Nanobody replacements at the surface of a DUF2200 protein

The site on this DUF2200 domain-containing protein, from the Terrabacteria group, poses a problem of mixed chemistry. Its helices and loops present aliphatic and aromatic side chains alongside aspartates, an arginine and a cysteine, and a binder has to find shapes and polarities that suit these close neighbours all at once.

The target sequence is: MDAAIRWLTGFDDDALSYHLGAGITFAHFFAEARINPGTAKITGTVCGVRVETLEDPLMQQIRWLDKLVDELAKGRPLQKILRD

The starting nanobody (VHH) is: EVQLVESGGGLVQPGGSLRLSCAASGRGFSAYSMAWFRQAPGQEREFVAGISNIFGSTLYADSVRGRFTNSRDNSKNTLYLQMNSLRAEDTAVYYCAAITLIFTDEEPPPSDYAYWGQGTLVTVSS

All structures here come from a model, and the effects on binding are predicted by scoring them, not measured. Residues are numbered sequentially along each chain, with no antibody numbering scheme. Each mutant is made from the best design so far, called the reference, and compared with it.

In the starting nanobody, Tyr32 of CDR1 rests on target Ala73. In CDR2, Ile54 meets target Met1 and Leu65, while Phe55 lies against target Leu20, Phe26 and Phe29. CDR3 contributes Thr100, Leu101, Ile102 and Asp112, with hydrogen bonds from Thr100 to target Asp70 and from the Ile102 backbone to target Asp66.

Changing leucine 101 to tryptophan in CDR3 is predicted to impair binding. The leucine lies against target Cys47, Arg63 and Asp66, whereas the model cannot place the tryptophan mutant reliably. The large indole may be hard to accommodate in this setting, though there are no dependable contacts to confirm that. The starting design remains the reference.

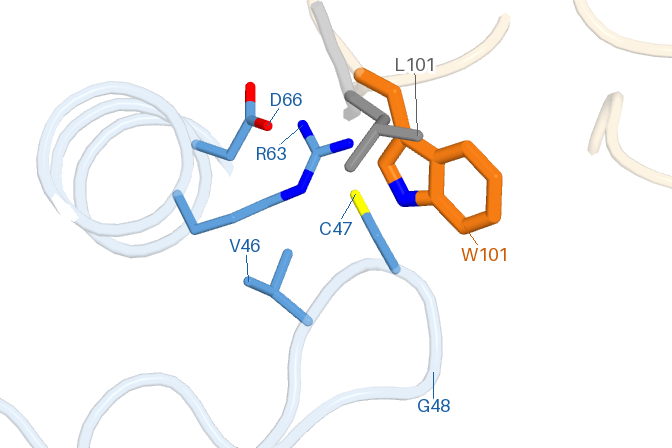
Binder leucine 101 to tryptophan, with the old side chain in gray, the new one in orange, and target Val46, Cys47, Gly48, Arg63 and Asp66 in blue. The close-ups each come from a single predicted structure, whose polar contacts are dashed; some don't hold up in repeat predictions, and the text doesn't count them.

With phenylalanine 55 to leucine in CDR2, the nanobody is expected to be a stronger binder. Both side chains touch target Leu20, Phe26 and Phe29, so the contacts alone do not explain the gain. A smaller, more flexible hydrophobic group may settle more easily against the two target rings. This mutant becomes the reference.

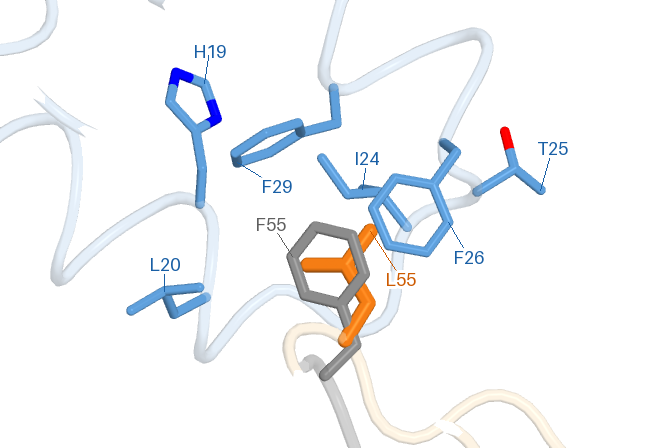
Binder phenylalanine 55 to leucine, shown with target residues including Leu20, Phe26 and Phe29.

The replacement of threonine 104 to tyrosine in CDR3 leaves predicted binding about the same. Tyrosine keeps the threonine's contacts with target Met59 and Ile62 and also reaches target Phe26 and Leu58. However, target Arg63 loses both its packing with binder Leu101 and its hydrogen bond to the backbone of binder Ile102. The gains and losses plausibly cancel, and Thr104 stays.

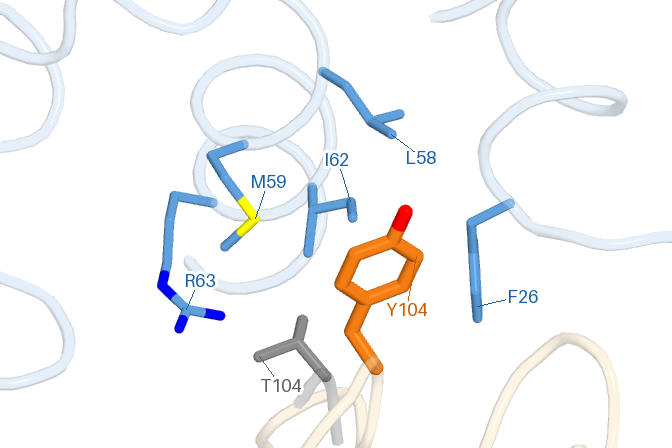
Binder threonine 104 to tyrosine, with target Phe26, Leu58, Met59, Ile62 and Arg63.

A mutant carrying leucine 101 to isoleucine is inferior by the score. Isoleucine still touches target Cys47 and Asp66 but no longer reaches target Arg63, and the backbone hydrogen bond from binder Ile102 to that arginine goes too. Since the two side chains are isomers, the cost probably comes from shape, with the branch now next to the backbone. The reference is unchanged.

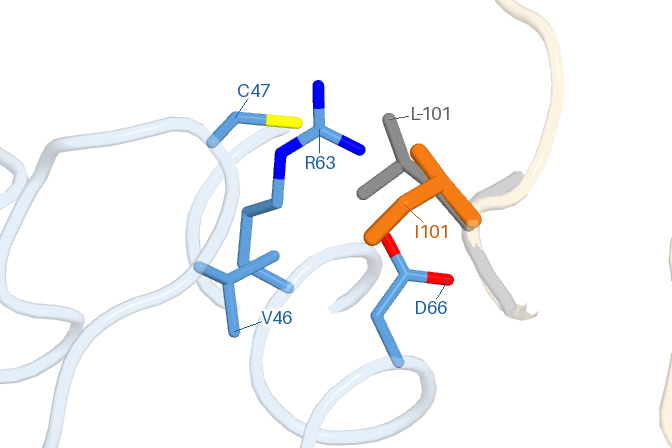
Binder leucine 101 to isoleucine, beside target Val46, Cys47, Arg63 and Asp66.

Changing isoleucine 102 to valine in CDR3 gives a design that is predicted to bind more weakly. In the reference, isoleucine sits among target Phe26, Ile62, Leu65 and Asp66, and its backbone hydrogen-bonds to target Arg63 and Asp66. Valine, one carbon smaller, loses Leu65 and the bond to Arg63, and binder Leu101 also parts from that arginine. The full reach of isoleucine seems to help seat this stretch of the loop, and it is retained.

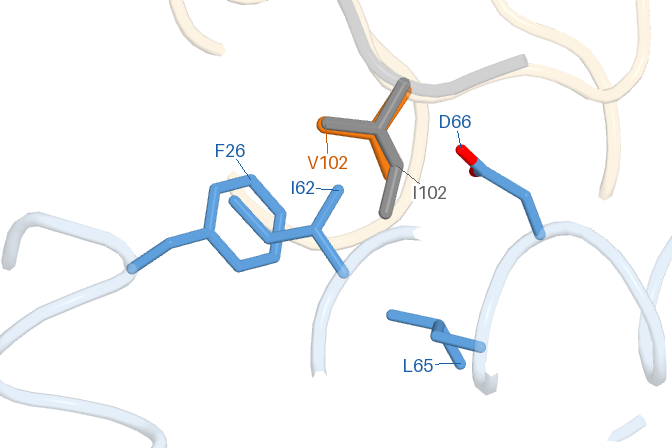
Binder isoleucine 102 to valine, with target Phe26, Ile62, Leu65 and Asp66.

In CDR1, alanine 31 to phenylalanine is predicted to improve binding. The alanine only grazes target Met1 and Val69, while the ring lies against target Met1, Leu72 and Ala73, probably covering nonpolar surface that a methyl group leaves open. Elsewhere, binder Leu101 picks up target Val46, and binder Asp112 regains the contact with target Cys47 seen in the starting design. Phe31 joins Leu55 in the reference.

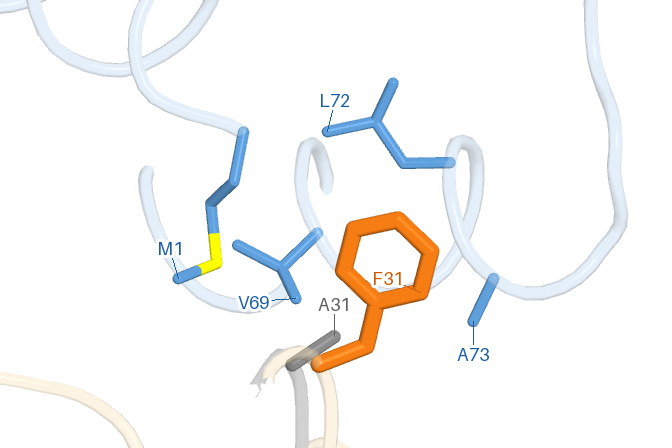
Binder alanine 31 to phenylalanine, near target Met1, Val69, Leu72 and Ala73.

On this reference, leucine 101 to tryptophan makes the nanobody far less likely to bind, by the model. Leucine touches target Val46, Cys47, Arg63 and Asp66, but tryptophan keeps only the two loop residues, Val46 and Cys47. Binder Asp112 also loses its contact with Cys47. In these surroundings the indole apparently gives up the target helix with nothing in return, and the replacement is not kept.

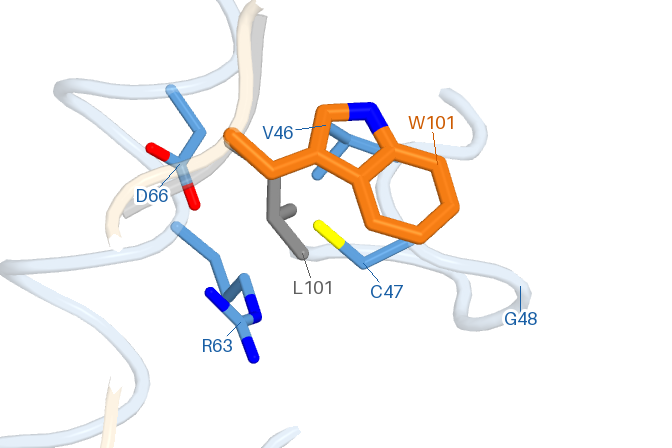
Binder leucine 101 to tryptophan, with target Val46, Cys47, Gly48, Arg63 and Asp66.

Reverting leucine 55 to phenylalanine is expected to give a weaker binder. The partners are again target Leu20, Phe26 and Phe29. Binder Tyr32 gains a contact with target Ala73, while binder Thr104 loses one with target Ile62, which suggests that the ring alters how the other loops sit. Leucine is thus preferred both with and without binder Phe31, and it stays.

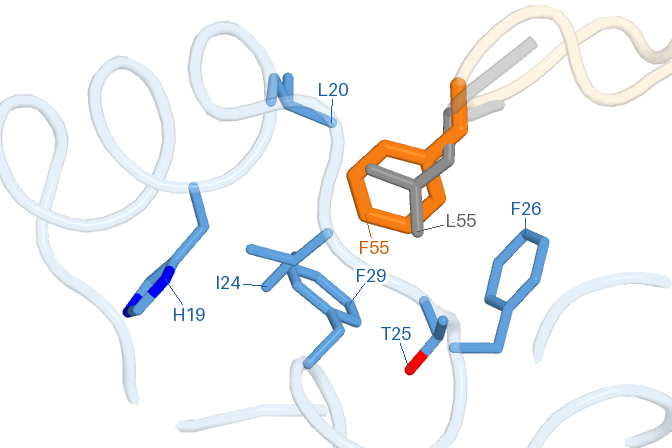
Binder leucine 55 to phenylalanine, among target residues including Leu20, Phe26 and Phe29.

The mutant with isoleucine 102 to asparagine is far inferior by the score. The model finds no dependable arrangement for it, so there are no new contacts to compare. Isoleucine lies against target Phe26, Ile62 and Leu65, and a likely reading is that a polar amide is poorly repaid for shedding water among such nonpolar neighbours. The reference keeps Ile102.

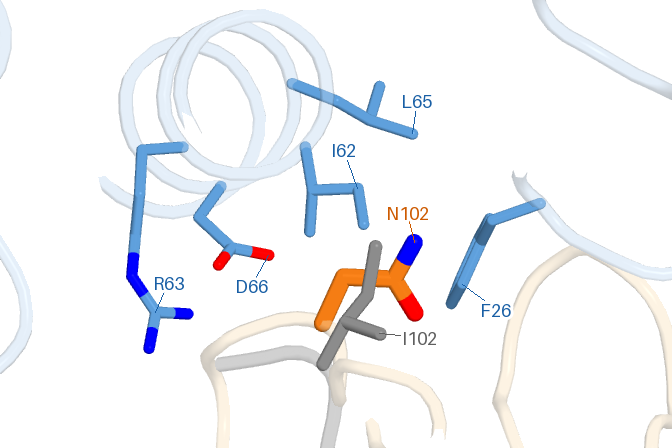
Binder isoleucine 102 to asparagine, with target Phe26, Ile62, Arg63, Leu65 and Asp66.

With aspartate 112 to threonine in CDR3, the design is predicted to bind more tightly. Either residue touches target Cys47, so no new contact accounts for the difference. Removing a negative charge may make it cheaper to cover the cysteine, or may ease the approach to a face that carries target Asp66 and Asp70. Thr112 is carried forward with Phe31 and Leu55.

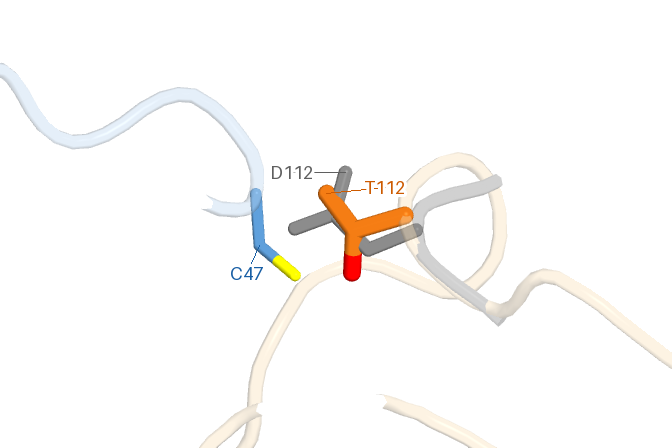
Binder aspartate 112 to threonine, next to target Cys47.

Changing serine 57 to glycine in CDR2 makes little difference to the score. Serine only brushes target Phe26, and glycine has no lasting contact with the target. The side chain appears to contribute little at this edge of the interface, and the reference retains Ser57.

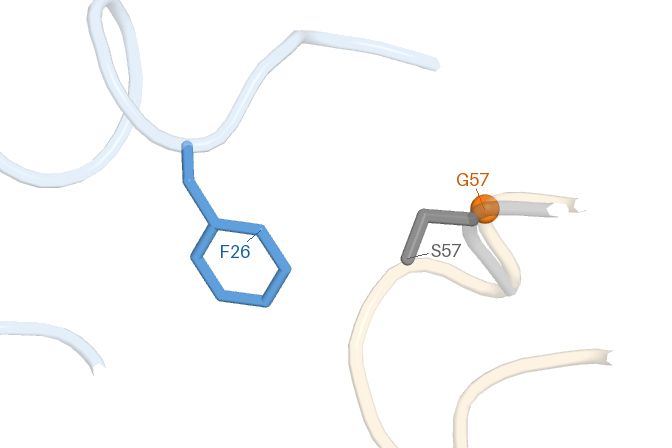
Binder serine 57 to glycine, with target Phe26.

Also in CDR2, isoleucine 54 to phenylalanine is predicted to impair binding. The ring keeps the isoleucine's contacts with target Met1, Phe26 and Leu65 and adds target Ile5, Leu20 and Phe29, while binder Phe31 gains target Val69. These added contacts do not explain the result. One possibility is crowding, since binder Leu55 already occupies the surface of target Leu20 and Phe29. Ile54 stays.

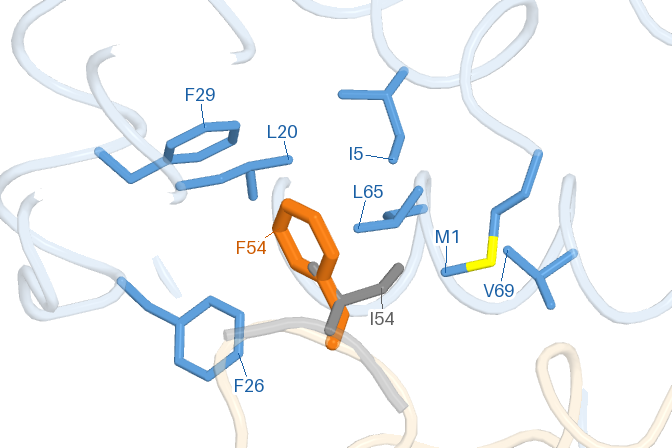
Binder isoleucine 54 to phenylalanine, with target Met1, Ile5, Leu20, Phe26, Phe29, Leu65 and Val69.

By the model, a mutant with threonine 100 to proline in CDR3 is less likely to bind. Threonine both touches target Asp70 and hydrogen-bonds to it. Proline touches target Asp70 and Cys47, but has neither a hydroxyl nor a backbone NH to donate, and the bond disappears. Binder Phe31 gains target Val69, and binder Thr112 loses target Cys47. The missing hydrogen bond is a likely cause, perhaps together with proline's constraint on the loop, and Thr100 is kept.

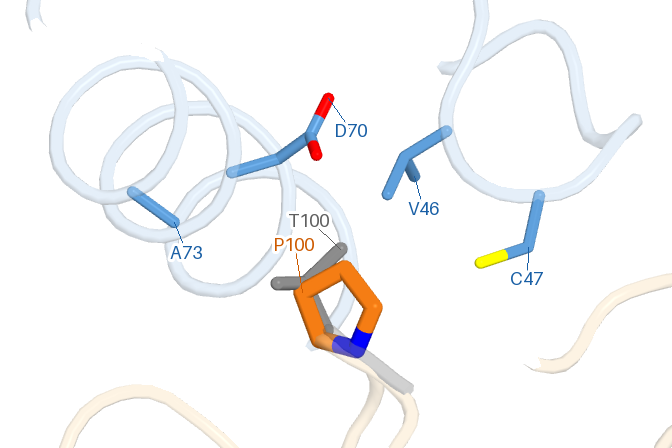
Binder threonine 100 to proline, beside target Val46, Cys47, Asp70 and Ala73.

Made on the reference carrying Phe31, Leu55 and Thr112, leucine 101 to tryptophan is superior by the score. Tryptophan gives up the leucine's contacts with target Val46 and Asp66, holds on to target Cys47 and Arg63, and reaches target Val49. Binder Ile54 gains target Ile5 and binder Thr100 gains target Val69, while binder Thr104 loses target Met59. This mutant differs from the previous Trp101 mutant only in having threonine for aspartate at position 112. Binder positions 101 and 112 both adjoin target Cys47, so the threonine may let the indole lie where it spans the target's loop and helix. Trp101 enters the reference.

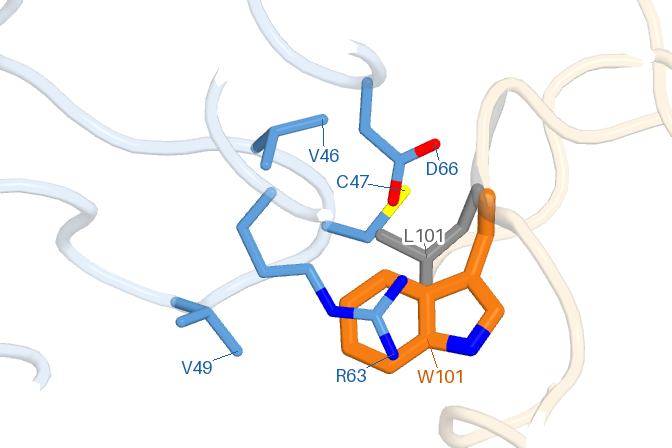
Binder leucine 101 to tryptophan, with target Val46, Cys47, Val49, Arg63 and Asp66.

Changing tryptophan 101 to aspartate is expected to give a much weaker binder. Aspartate keeps target Cys47, loses target Val49 and Arg63, and puts a negative charge close to target Asp66. The hydrogen bond from binder Thr100 to target Asp70 is lost, as are the contacts of binder Tyr32 with target Ala73 and binder Ile99 with target Cys47. Binder Thr104 gains target Met59 and Ile62, but charge repulsion and lost packing probably outweigh this. Trp101 remains.

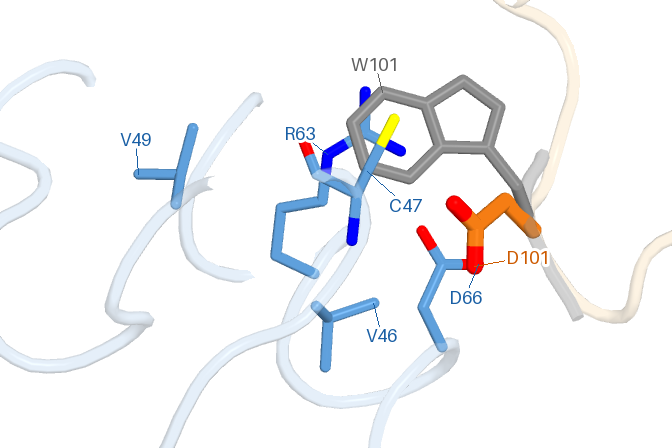
Binder tryptophan 101 to aspartate, with target Val46, Cys47, Val49, Arg63 and Asp66.

With isoleucine 102 to tyrosine, the nanobody is predicted to bind far more weakly. Of the isoleucine's partners, only target Phe26 is left, and the backbone hydrogen bonds to target Arg63 and Asp66 are gone. The binder shifts on the target, so that its Ile54 leaves target Ile5 and its Leu55 leaves target Leu20 and Phe29. The phenol ring seems too large for the space that isoleucine fills, and the replacement is dropped.

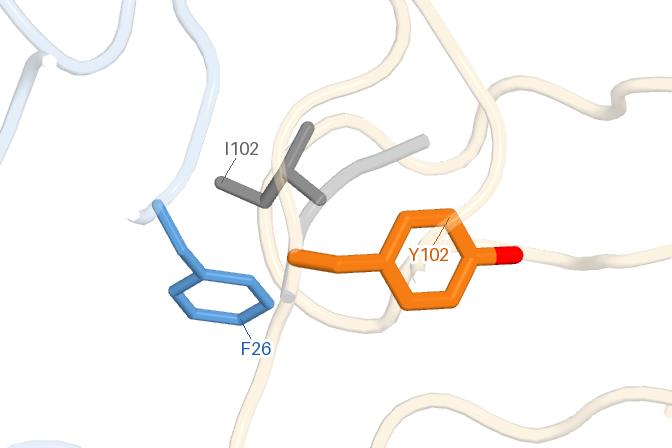
Binder isoleucine 102 to tyrosine near target Phe26, with the old binder laid onto the new pose.

The best design overall combines alanine 31 to phenylalanine, phenylalanine 55 to leucine, leucine 101 to tryptophan and aspartate 112 to threonine. It is far superior to the starting nanobody by the score, and its interface is modelled with confidence.

Its sequence is: EVQLVESGGGLVQPGGSLRLSCAASGRGFSFYSMAWFRQAPGQEREFVAGISNILGSTLYADSVRGRFTNSRDNSKNTLYLQMNSLRAEDTAVYYCAAITWIFTDEEPPPSTYAYWGQGTLVTVSS

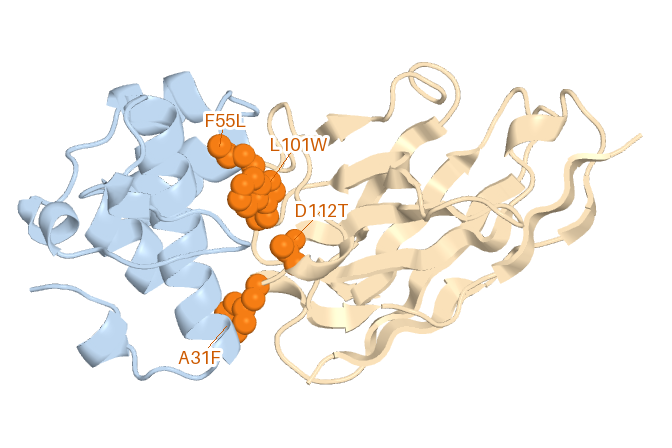
The whole final complex, with the target in pale blue, the binder in pale orange and the side chains that differ from the start as orange spheres.

Against this target, the predictions favor a largely hydrophobic binding surface with a few hydrogen bonds to the charged residues of a target helix. Binder position 102 appears the least forgiving. Isoleucine fits against target Phe26, Ile62 and Leu65 while its backbone bonds to target Arg63 and Asp66. The shorter valine fares worse there, and polar asparagine and bulky tyrosine far worse. At binder position 100, threonine, with its hydrogen bond to target Asp70, is preferred to proline.

Around target Cys47, the predictions favor tryptophan at binder position 101 together with neutral threonine at 112. The two should be chosen as a pair, because with aspartate at 112, leucine at 101 outscores both tryptophan and isoleucine. In CDR1 they favor phenylalanine at 31 to cover target Met1, Leu72 and Ala73, and in CDR2 the aliphatic Ile54 and Leu55 against the patch around target Phe26. The replacements tried at binder positions 57 and 104 make little difference. By the model, the things to avoid are a negative charge at 101 beside target Asp66, a change of size or polarity at 102, proline at 100, and phenylalanine at 54 or 55, even where the ring touches more of the target.